Designing a minibinder against a Cryptococcaceae nucleic acid-binding protein

The target is a nucleic acid-binding protein from the fungal family Cryptococcaceae, and the sequence used here may be just one domain of it.

Target sequence: MFRPSLARTAAPLARAHARSFVSRATFVGRLGTAPEKSTTSAGQPYYKYPLAVSKPPKRDAEGKVILDEGGYPVRADPSWFTIFNFNERAEARIESLVPGSLLYVEANIDTITSPSAAEGSPGTKQYVFREVSHKVLSKPRQE

The site lies on the target's strands and nearby loops. The strands present the largely hydrophobic Val28, Val53, Leu102, Tyr104 and Leu137, along with Thr26, Glu106 and Lys135. A loop stretch from Ser54 to Arg59 adds prolines and positive charges.

The starting binder is a helical protein of 71 residues: SPPPTESQKLLAKFIKVLARQMGEPPPDEEEMRKLESMSPDEVLEYVKNSEYAPFAEEVREFVRFLRREEQ

Here is the predicted structure of the unmutated complex.
């Protein structure tokens, strides 16, 4: 019988000099809406889609999971992540995604630097999730 | 004991991903070896009786996905 007894130690992101390091995130979540096709200012096509990822269940002041009348954990609202895909070869697979589908998504965590108005200043960094792959685990009407 | 199949390894990794999403400690190496030695039905029972129970549906769907991929 396993009981988690350790406080989770946050590993620092210590990669100032590492080559080939890829910051990778893995998500299990449901597709919110149909993927949206768009273009960059340079004309490059891409897709983006909202992924609903379940949050940890609600816990009481003693750390115990709060249950509903049926004995099931009370759900928190999901966390929403926007997933980007710039791979033109994935177009057919992305366009076939059905809202509500359960997806297993692997993404690189990238930064995009916006231009600064001040000359010589670094731009504003933004984190984006760029899809490496996805698997469709189920669709909403699989019975 | 036989070495784990690819499906068993993927299923154990799936549990590790869910642990991280829940903010739970991930399975350590010994727990991973134990999970990798289980059948899909054993993993589902383990999940139902553990801190991962809120995600039992997702685990069930991943098992179904793995079965489809084996065909």
């Amino acid at each position: 019988m396993f009981r988690p007894s350790l406080a989770r130690t946050a590993a620092p992101l210590a990669r100032a000099h590492a080559r080939s390091f890829v910051s990778r995130a893995t998500f299990v979540g449901r597709l919110g809406t149909a993927p949206e096709k768009s273009t960059t200012s340079a004309g490059q096509p891409y897709y983006k889609y909202p992924l609903a990822v379940s949050k940890p269940p609600k816990r009481d002041a003693e750390g115990k999971v709060i249950l509903d009348e049926g004995g099931y954990p009370v759900r928190a609202d999901p966390s929403w992540f926007t997933i980007f895909n710039f791979n033109e070869r994935a177009e057919a697979r992305i366009e076939s995604l059905v809202p509500g589908s359960l997806l297993y998504v692997e993404a690189n965590i990238d930064t995009i630097t916006s231009p600064s108005a001040a000359e010589g200043s670094p731009g504003t960094k933004q984190y984006v999730f760029r899809e490496v792959s996805h698997k469709v685990l189920s669709k909403p009407r699989q019975e | 004991s036989p070495p784990p199949t690819e499906s068993q390894k993927l299923l154990a990794k799936f549990i590790k991903v869910l642990a991280r999403q829940m903010g739970e400690p991930p399975p350590d190496e010994e727990e991973m070896r134990k999970l990798e030695s289980m059948s899909p039905d054993e993993v589902l029972e383990y999940v139902k009786n553990s801190e991962y129970a809120p995600f039992a549906e997702e685990v069930r769907e991943f098992v179904r996905f793995l079965r489809r991929e084996e065909q």

On the binder's first helix, Lys13, Phe14, Val17 and Gln21 meet the target's strands, as do Glu58, Glu61, Phe62, Phe65 and Arg68 on its fourth. Each mutant is made from the current lead, the best design so far, and compared with it. All structures and effects described come from computational prediction, and real binding may differ.

The first mutant changes Glu61 to Ile and Phe65 to Arg. It is predicted to engage the target far less strongly than the starting design does. Originally, Glu61 rests against the target's Leu102 and Ser138, and Phe65 against its Lys135 and Leu137. The mutant cannot be placed reliably, so its contacts are unknown. An arginine beside a lysine and a leucine is plausibly a poor match, though either mutation could be responsible.

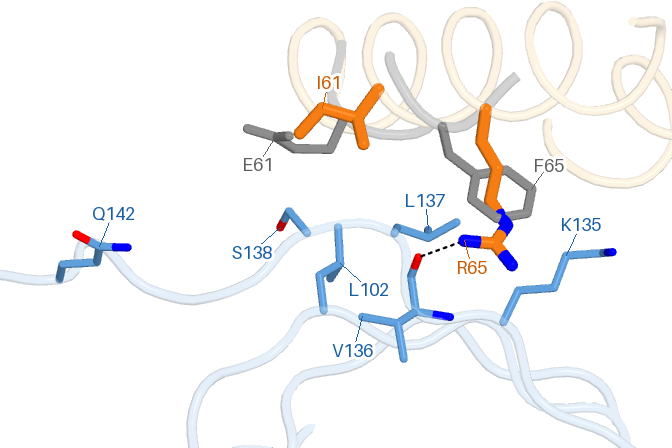
Glu61 to Ile and Phe65 to Arg, with old side chains in gray, new ones in orange, and target residues including Leu102, Lys135 and Leu137 in blue. These views use one predicted model apiece and draw its polar contacts as dashes; the text counts only contacts that most of the models share.

Leu18 to Phe, on the first helix, with Glu24 to Lys, in the following loop, is worth a look because it greatly impairs predicted binding. Phe18 reaches the target's Val28, where leucine had no stable partner, while Lys24 loses a faint contact with the target's Arg59. The binder shifts, gaining a contact with the target's Tyr104 but losing others with its Ser54, Pro57 and Leu102. Both the rigid ring and the reversed charge may contribute.

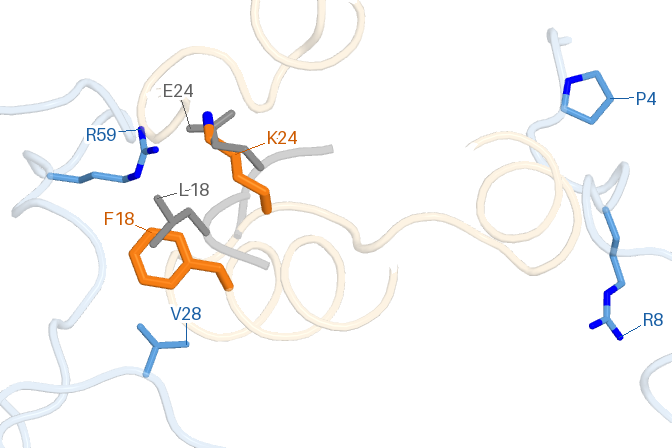
Leu18 to Phe and Glu24 to Lys, with target residues including Val28 and Arg59.

Following Gln21 to Met and Phe55 to Tyr, the binder is expected to bind far more weakly. Gln21 hydrogen-bonds to the backbone of the target's Val28 and lies against that residue and Val53, while Phe55, in a binder loop, meets the target's Ser54. No dependable model of the mutant complex emerges. Methionine lacks glutamine's amide, so loss of the hydrogen bond is a likely cause.

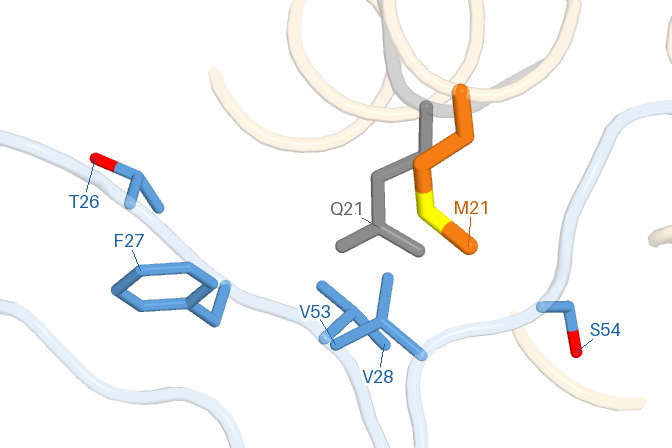
Gln21 to Met, with target residues including Val28 and Val53.

With Phe14 to Asn and Tyr46 to Glu, predicted recognition of the target is poorer. Phe14 spans the target's Val28, Tyr104 and Leu137, whereas the small, polar asparagine reaches only Leu137. The binder moves, making some new contacts but losing, among others, the salt bridge from Lys13 to the target's Glu106. Position 46, on the third helix, has no lasting contact in either form, which points to the missing ring.

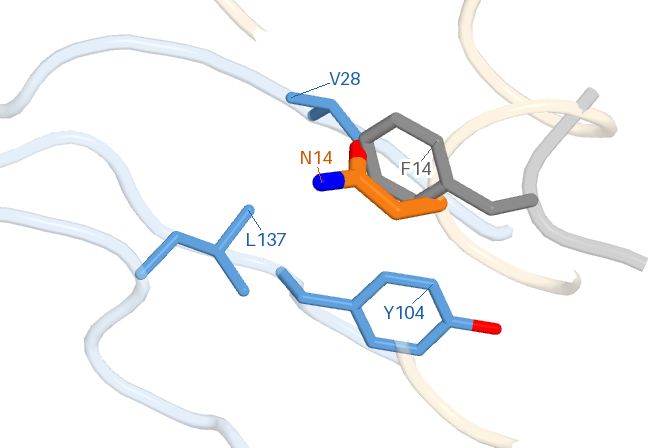
Phe14 to Asn, with the target's Val28, Tyr104 and Leu137.

The mutant carrying Leu18 to Met and Met22 to Tyr is predicted to engage the target more strongly than the starting design does. Met18 now lies against the target's Val28, perhaps because a long, flexible side chain reaches where leucine does not. Met22 only brushed the target's Pro56 and Pro57, and Tyr22 extends that light contact to its Ser54 and Lys55. The binder's Phe55 loses its contact with the target's Ser54. Both mutations are kept, and this mutant becomes the current lead.

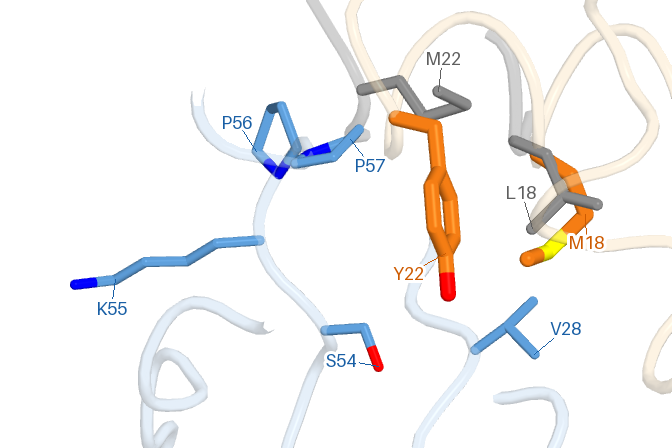
Leu18 to Met and Met22 to Tyr, with the target's Val28 and Ser54 through Pro57.

Met18 to Phe with Gln21 to Val deserves attention because it severely impairs modelled binding. Both original side chains touch the target's Val28, and the mutant has no trustworthy placement. Valine is short and cannot supply glutamine's hydrogen bond, although the ring at position 18 may share the blame.

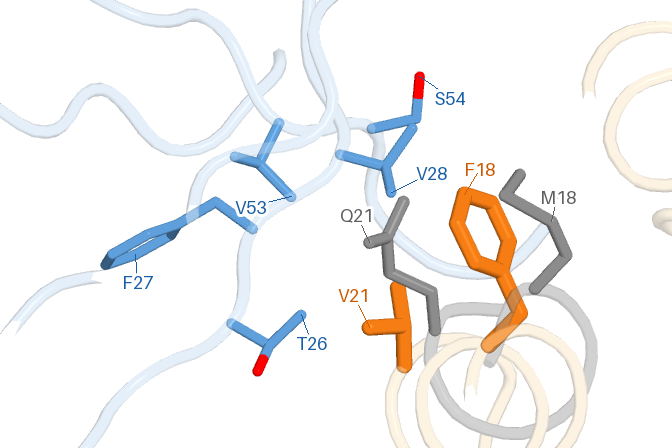
Met18 to Phe and Gln21 to Val, with target residues including Phe27, Val28 and Val53.

After Val17 to Gln and Gln21 to Val, the binder is predicted to bind far more weakly. In the current lead, Val17 sits against the target's Thr26 and Gln21 bonds to its backbone. The swap moves the amide one helical turn and leaves the binder's position uncertain, suggesting that a nearby glutamine cannot stand in for one at position 21.

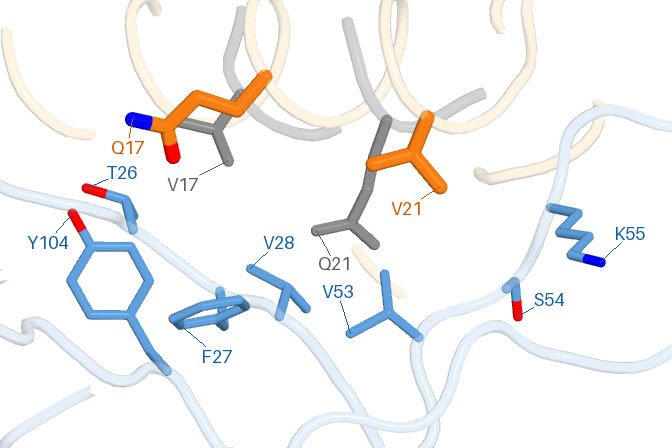
Val17 to Gln and Gln21 to Val, with target residues including Thr26, Val28 and Val53.

With Pro54 to Asp and Phe65 to Tyr, computed recognition of the target is better. In the current lead, the binder's loop residue Pro54 has no persistent contact. Asp54 lies against the target's Pro57 and forms a salt bridge with its Arg59, while Tyr65 preserves the ring's contacts with the target's Lys135 and Leu137. The charge pair is the more visible explanation, but the two effects are not separated. Both mutations enter the current lead.

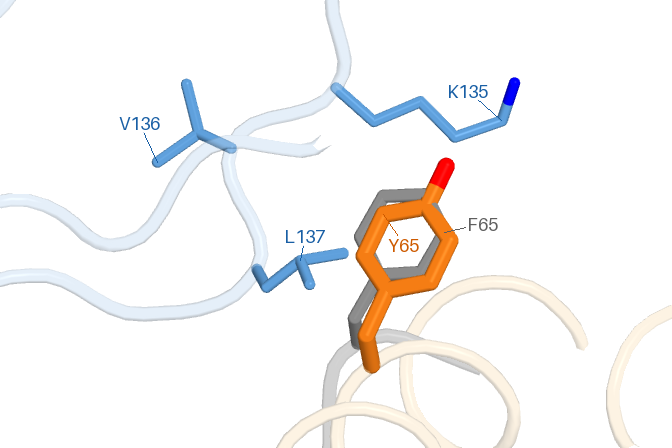
Phe65 to Tyr, with the target's Lys135, Val136 and Leu137.

The mutant with Lys13 to Asn and Met18 to Ile is expected to engage the target less strongly than the current lead does. The short, neutral Asn13 gives up the salt bridge to the target's Glu106 and only grazes its Tyr104. Ile18 still meets the target's Val28, so the lost charge pair seems the likelier cause.

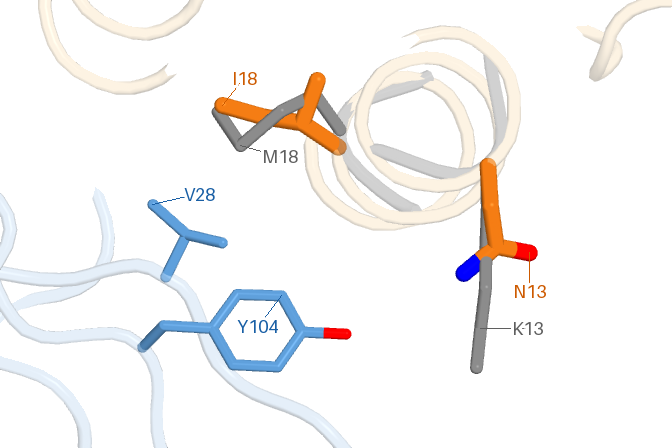
Lys13 to Asn and Met18 to Ile, with the target's Val28 and Tyr104 and the old binder overlaid on the new pose.

Lys13 to Ile with Val17 to Met is instructive because it sharply impairs predicted binding. The first mutation removes the charge that pairs with the target's Glu106, and the second lengthens the side chain facing its Thr26. Lost attraction and crowding are both possible, but the modelled complex is too uncertain to tell.

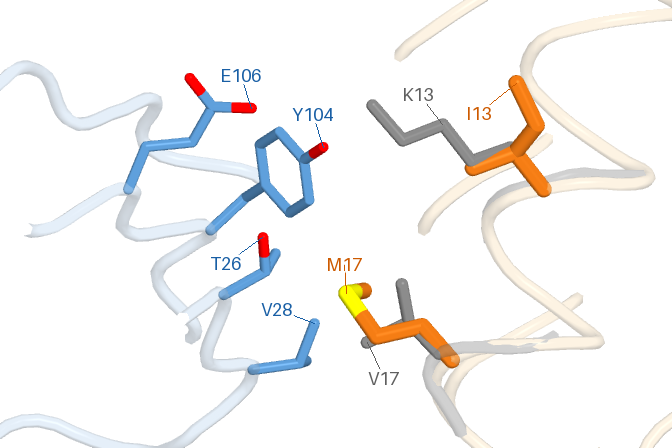
Lys13 to Ile and Val17 to Met, with the target's Thr26, Val28, Tyr104 and Glu106.

Following Met18 to Asp and Asp54 to Trp, predicted binding is far weaker. Asp18 scarcely reaches the target's Val28, a hydrophobic partner better suited to methionine. Trp54 lies against the target's Pro57 and Arg75 but cannot keep the salt bridge to its Arg59. The binder's Tyr22, which in the current lead has settled against the target's Lys55 and Pro56, loses both contacts. The large ring apparently cannot offset these losses.

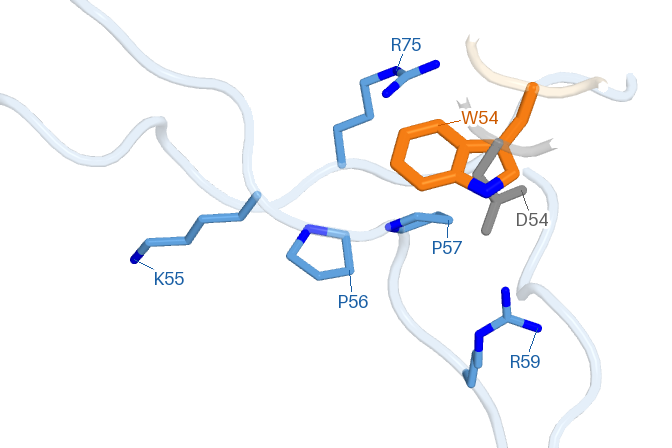
Asp54 to Trp, with target residues including Pro57, Arg59 and Arg75.

With Gln21 to Ile and Tyr65 to His, modelled recognition is far poorer, and no reliable binding arrangement appears. Isoleucine cannot reproduce the hydrogen bond to the target's Val28, and histidine offers its Lys135 and Leu137 a smaller, more polar ring. The result fits a need for glutamine at position 21, though each replacement has come with another mutation.

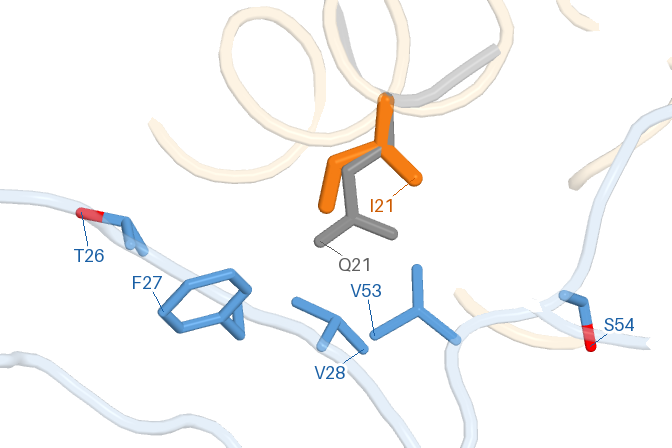
Gln21 to Ile, with the mutant overlaid on the earlier pose and target residues including Val28 and Val53.

The mutant with Val17 to Thr and Glu61 to Ser is predicted to engage the target about as strongly as the current lead does. Threonine, shaped much like valine, keeps the contact with the target's Thr26. Ser61 only skims the target's Leu102, where glutamate rested, and its Leu137 and Ser138. New contacts may compensate, as Phe62 reaches the target's Tyr104 and Arg68 bonds to the backbone of its Val136. Neither mutation is kept.

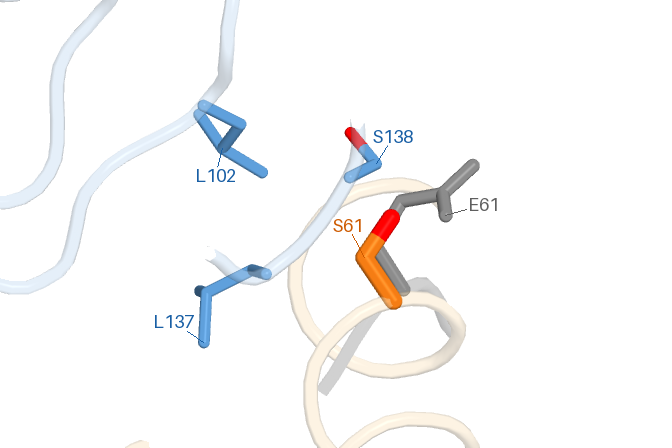
Glu61 to Ser, with the target's Leu102, Leu137 and Ser138.

Tyr22 to Lys with Glu58 to Trp merits a look because it impairs predicted binding. Lys22 trades contact with the target's Lys55 and Pro56 for a hydrogen bond to its Ser54. Trp58 covers the target's Val28 and Leu102, where the current lead's glutamate only brushes Leu102. However, the binder's Asp54 loses both Pro57 and Arg59 of the target, so a looser hold on the loop may outweigh the added hydrophobic contact.

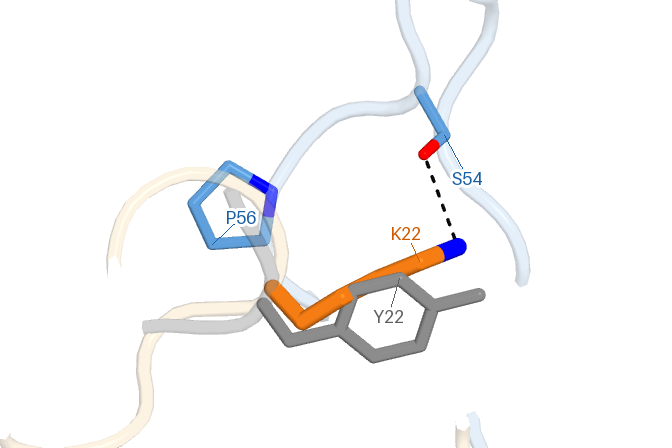
Tyr22 to Lys, with the target's Ser54 and Pro56 and the old binder overlaid on the new pose.

After Phe62 to Trp and Tyr65 to Phe, the binder is expected to bind far more weakly. Trp62 keeps the target's Leu137 and adds its Tyr104, while Phe65 touches the same residues as tyrosine. These contacts do not explain the drop.

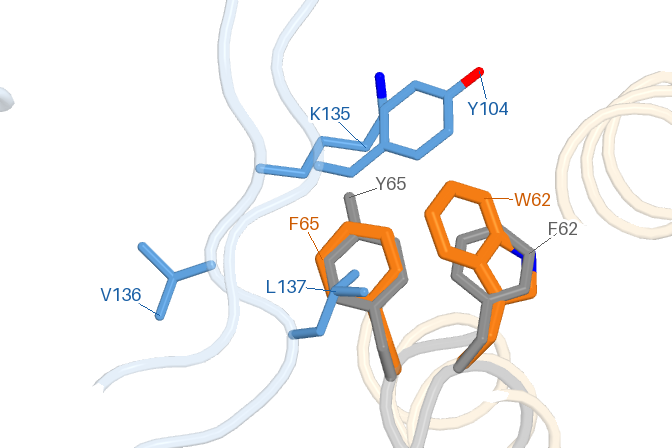
Phe62 to Trp and Tyr65 to Phe, with the target's Tyr104, Lys135, Val136 and Leu137.

With Lys13 to Tyr and Phe62 to Val, predicted recognition is far poorer. Tyr13 exchanges the salt bridge to the target's Glu106 for packing and a hydrogen bond with its Tyr104. Val62 hardly reaches the target's Leu137, on which phenylalanine rested. The binder shifts and its contacts rearrange, with Phe14 leaving the target's Tyr104 and Gln21 leaving its Val53. The new interactions seem a poor substitute for the old.

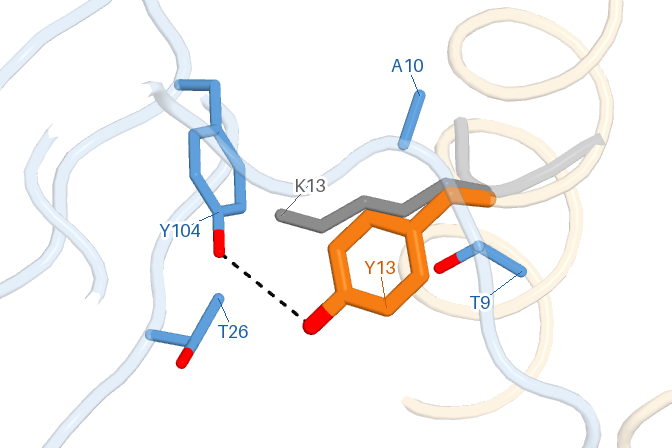
Lys13 to Tyr, with target residues including Thr26 and Tyr104 and the old binder overlaid on the new pose.

The mutant with Pro25 to Glu and Phe62 to Met is predicted to engage the target more strongly than the current lead does. Loop position 25 has no stable contact before or after, and Met62 retains the target's Leu137. The gains lie elsewhere: Leu10 meets the target's Tyr104 and Lys135, and Tyr22 hydrogen-bonds to its Arg75. Flexible methionine may let the helices settle better, though an indirect effect of Glu25 is possible. Both mutations join the current lead.

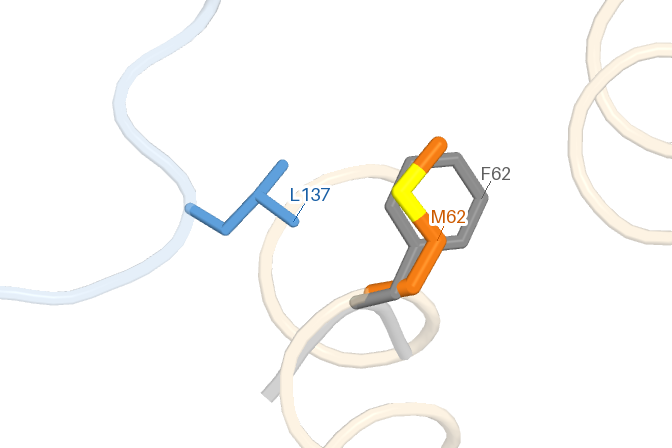
Phe62 to Met, with the target's Leu137.

Phe14 to Asp with Met62 to Val is worth examining because it impairs computed binding. Both new residues touch the target's Leu137, but Asp14 loses its Val28 and Tyr104. Although Leu10 and Val17 of the binder gain contacts, Lys13 loses its salt bridge, and Gln21 and Glu61 lose some packing. A small, charged side chain probably suits this hydrophobic patch poorly.

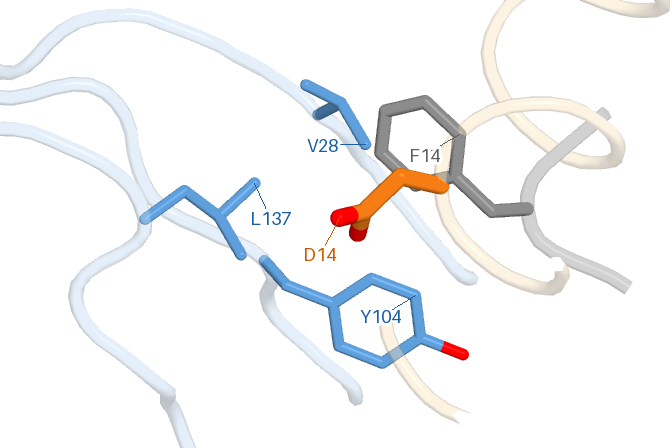
Phe14 to Asp, with the target's Val28, Tyr104 and Leu137.

The best design therefore carries Leu18 to Met, Met22 to Tyr, Pro25 to Glu, Pro54 to Asp, Phe62 to Met and Phe65 to Tyr. It is predicted to bind far better than the starting design, and its interface is modelled with confidence.

Final sequence: SPPPTESQKLLAKFIKVMARQYGEEPPDEEEMRKLESMSPDEVLEYVKNSEYADFAEEVREMVRYLRREEQ

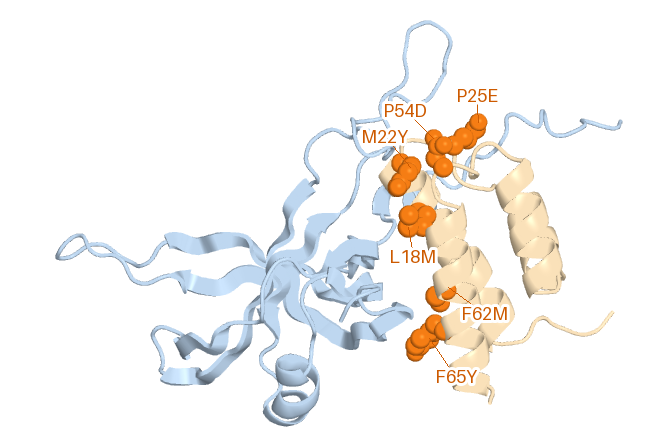
The final complex, with the target in pale blue, the binder in pale orange and side chains that differ from the start as orange spheres.

Because the mutations come in pairs, what this target wants at any one position is an inference. On the binder's first helix, the predictions favor Phe14 across the target's Val28, Tyr104 and Leu137, with a flexible Met18 also on Val28 and Leu10 against Tyr104 and Lys135. They favor two polar anchors as well: Lys13 paired with the target's Glu106, and Gln21 bonded to the backbone of its Val28. Position 17 suits a small, branched valine or threonine.

At the target's loops, the predictions favor an aromatic Tyr22 and an acidic Asp54 on the binder, which reach the target's Arg75 and Arg59 respectively. On the fourth helix, they favor Met62 and Tyr65 around the target's Leu137, with Arg68 bonded to its backbone, while position 61 appears to tolerate serine. They disfavor removing the charge at 13, small polar residues at 14, phenylalanine or aspartate at 18, hydrophobic replacements at 21, and tryptophan or valine at 62. Above all, they favor adding contacts in ways that preserve the existing hydrophobic packing, salt bridges and backbone hydrogen bonds.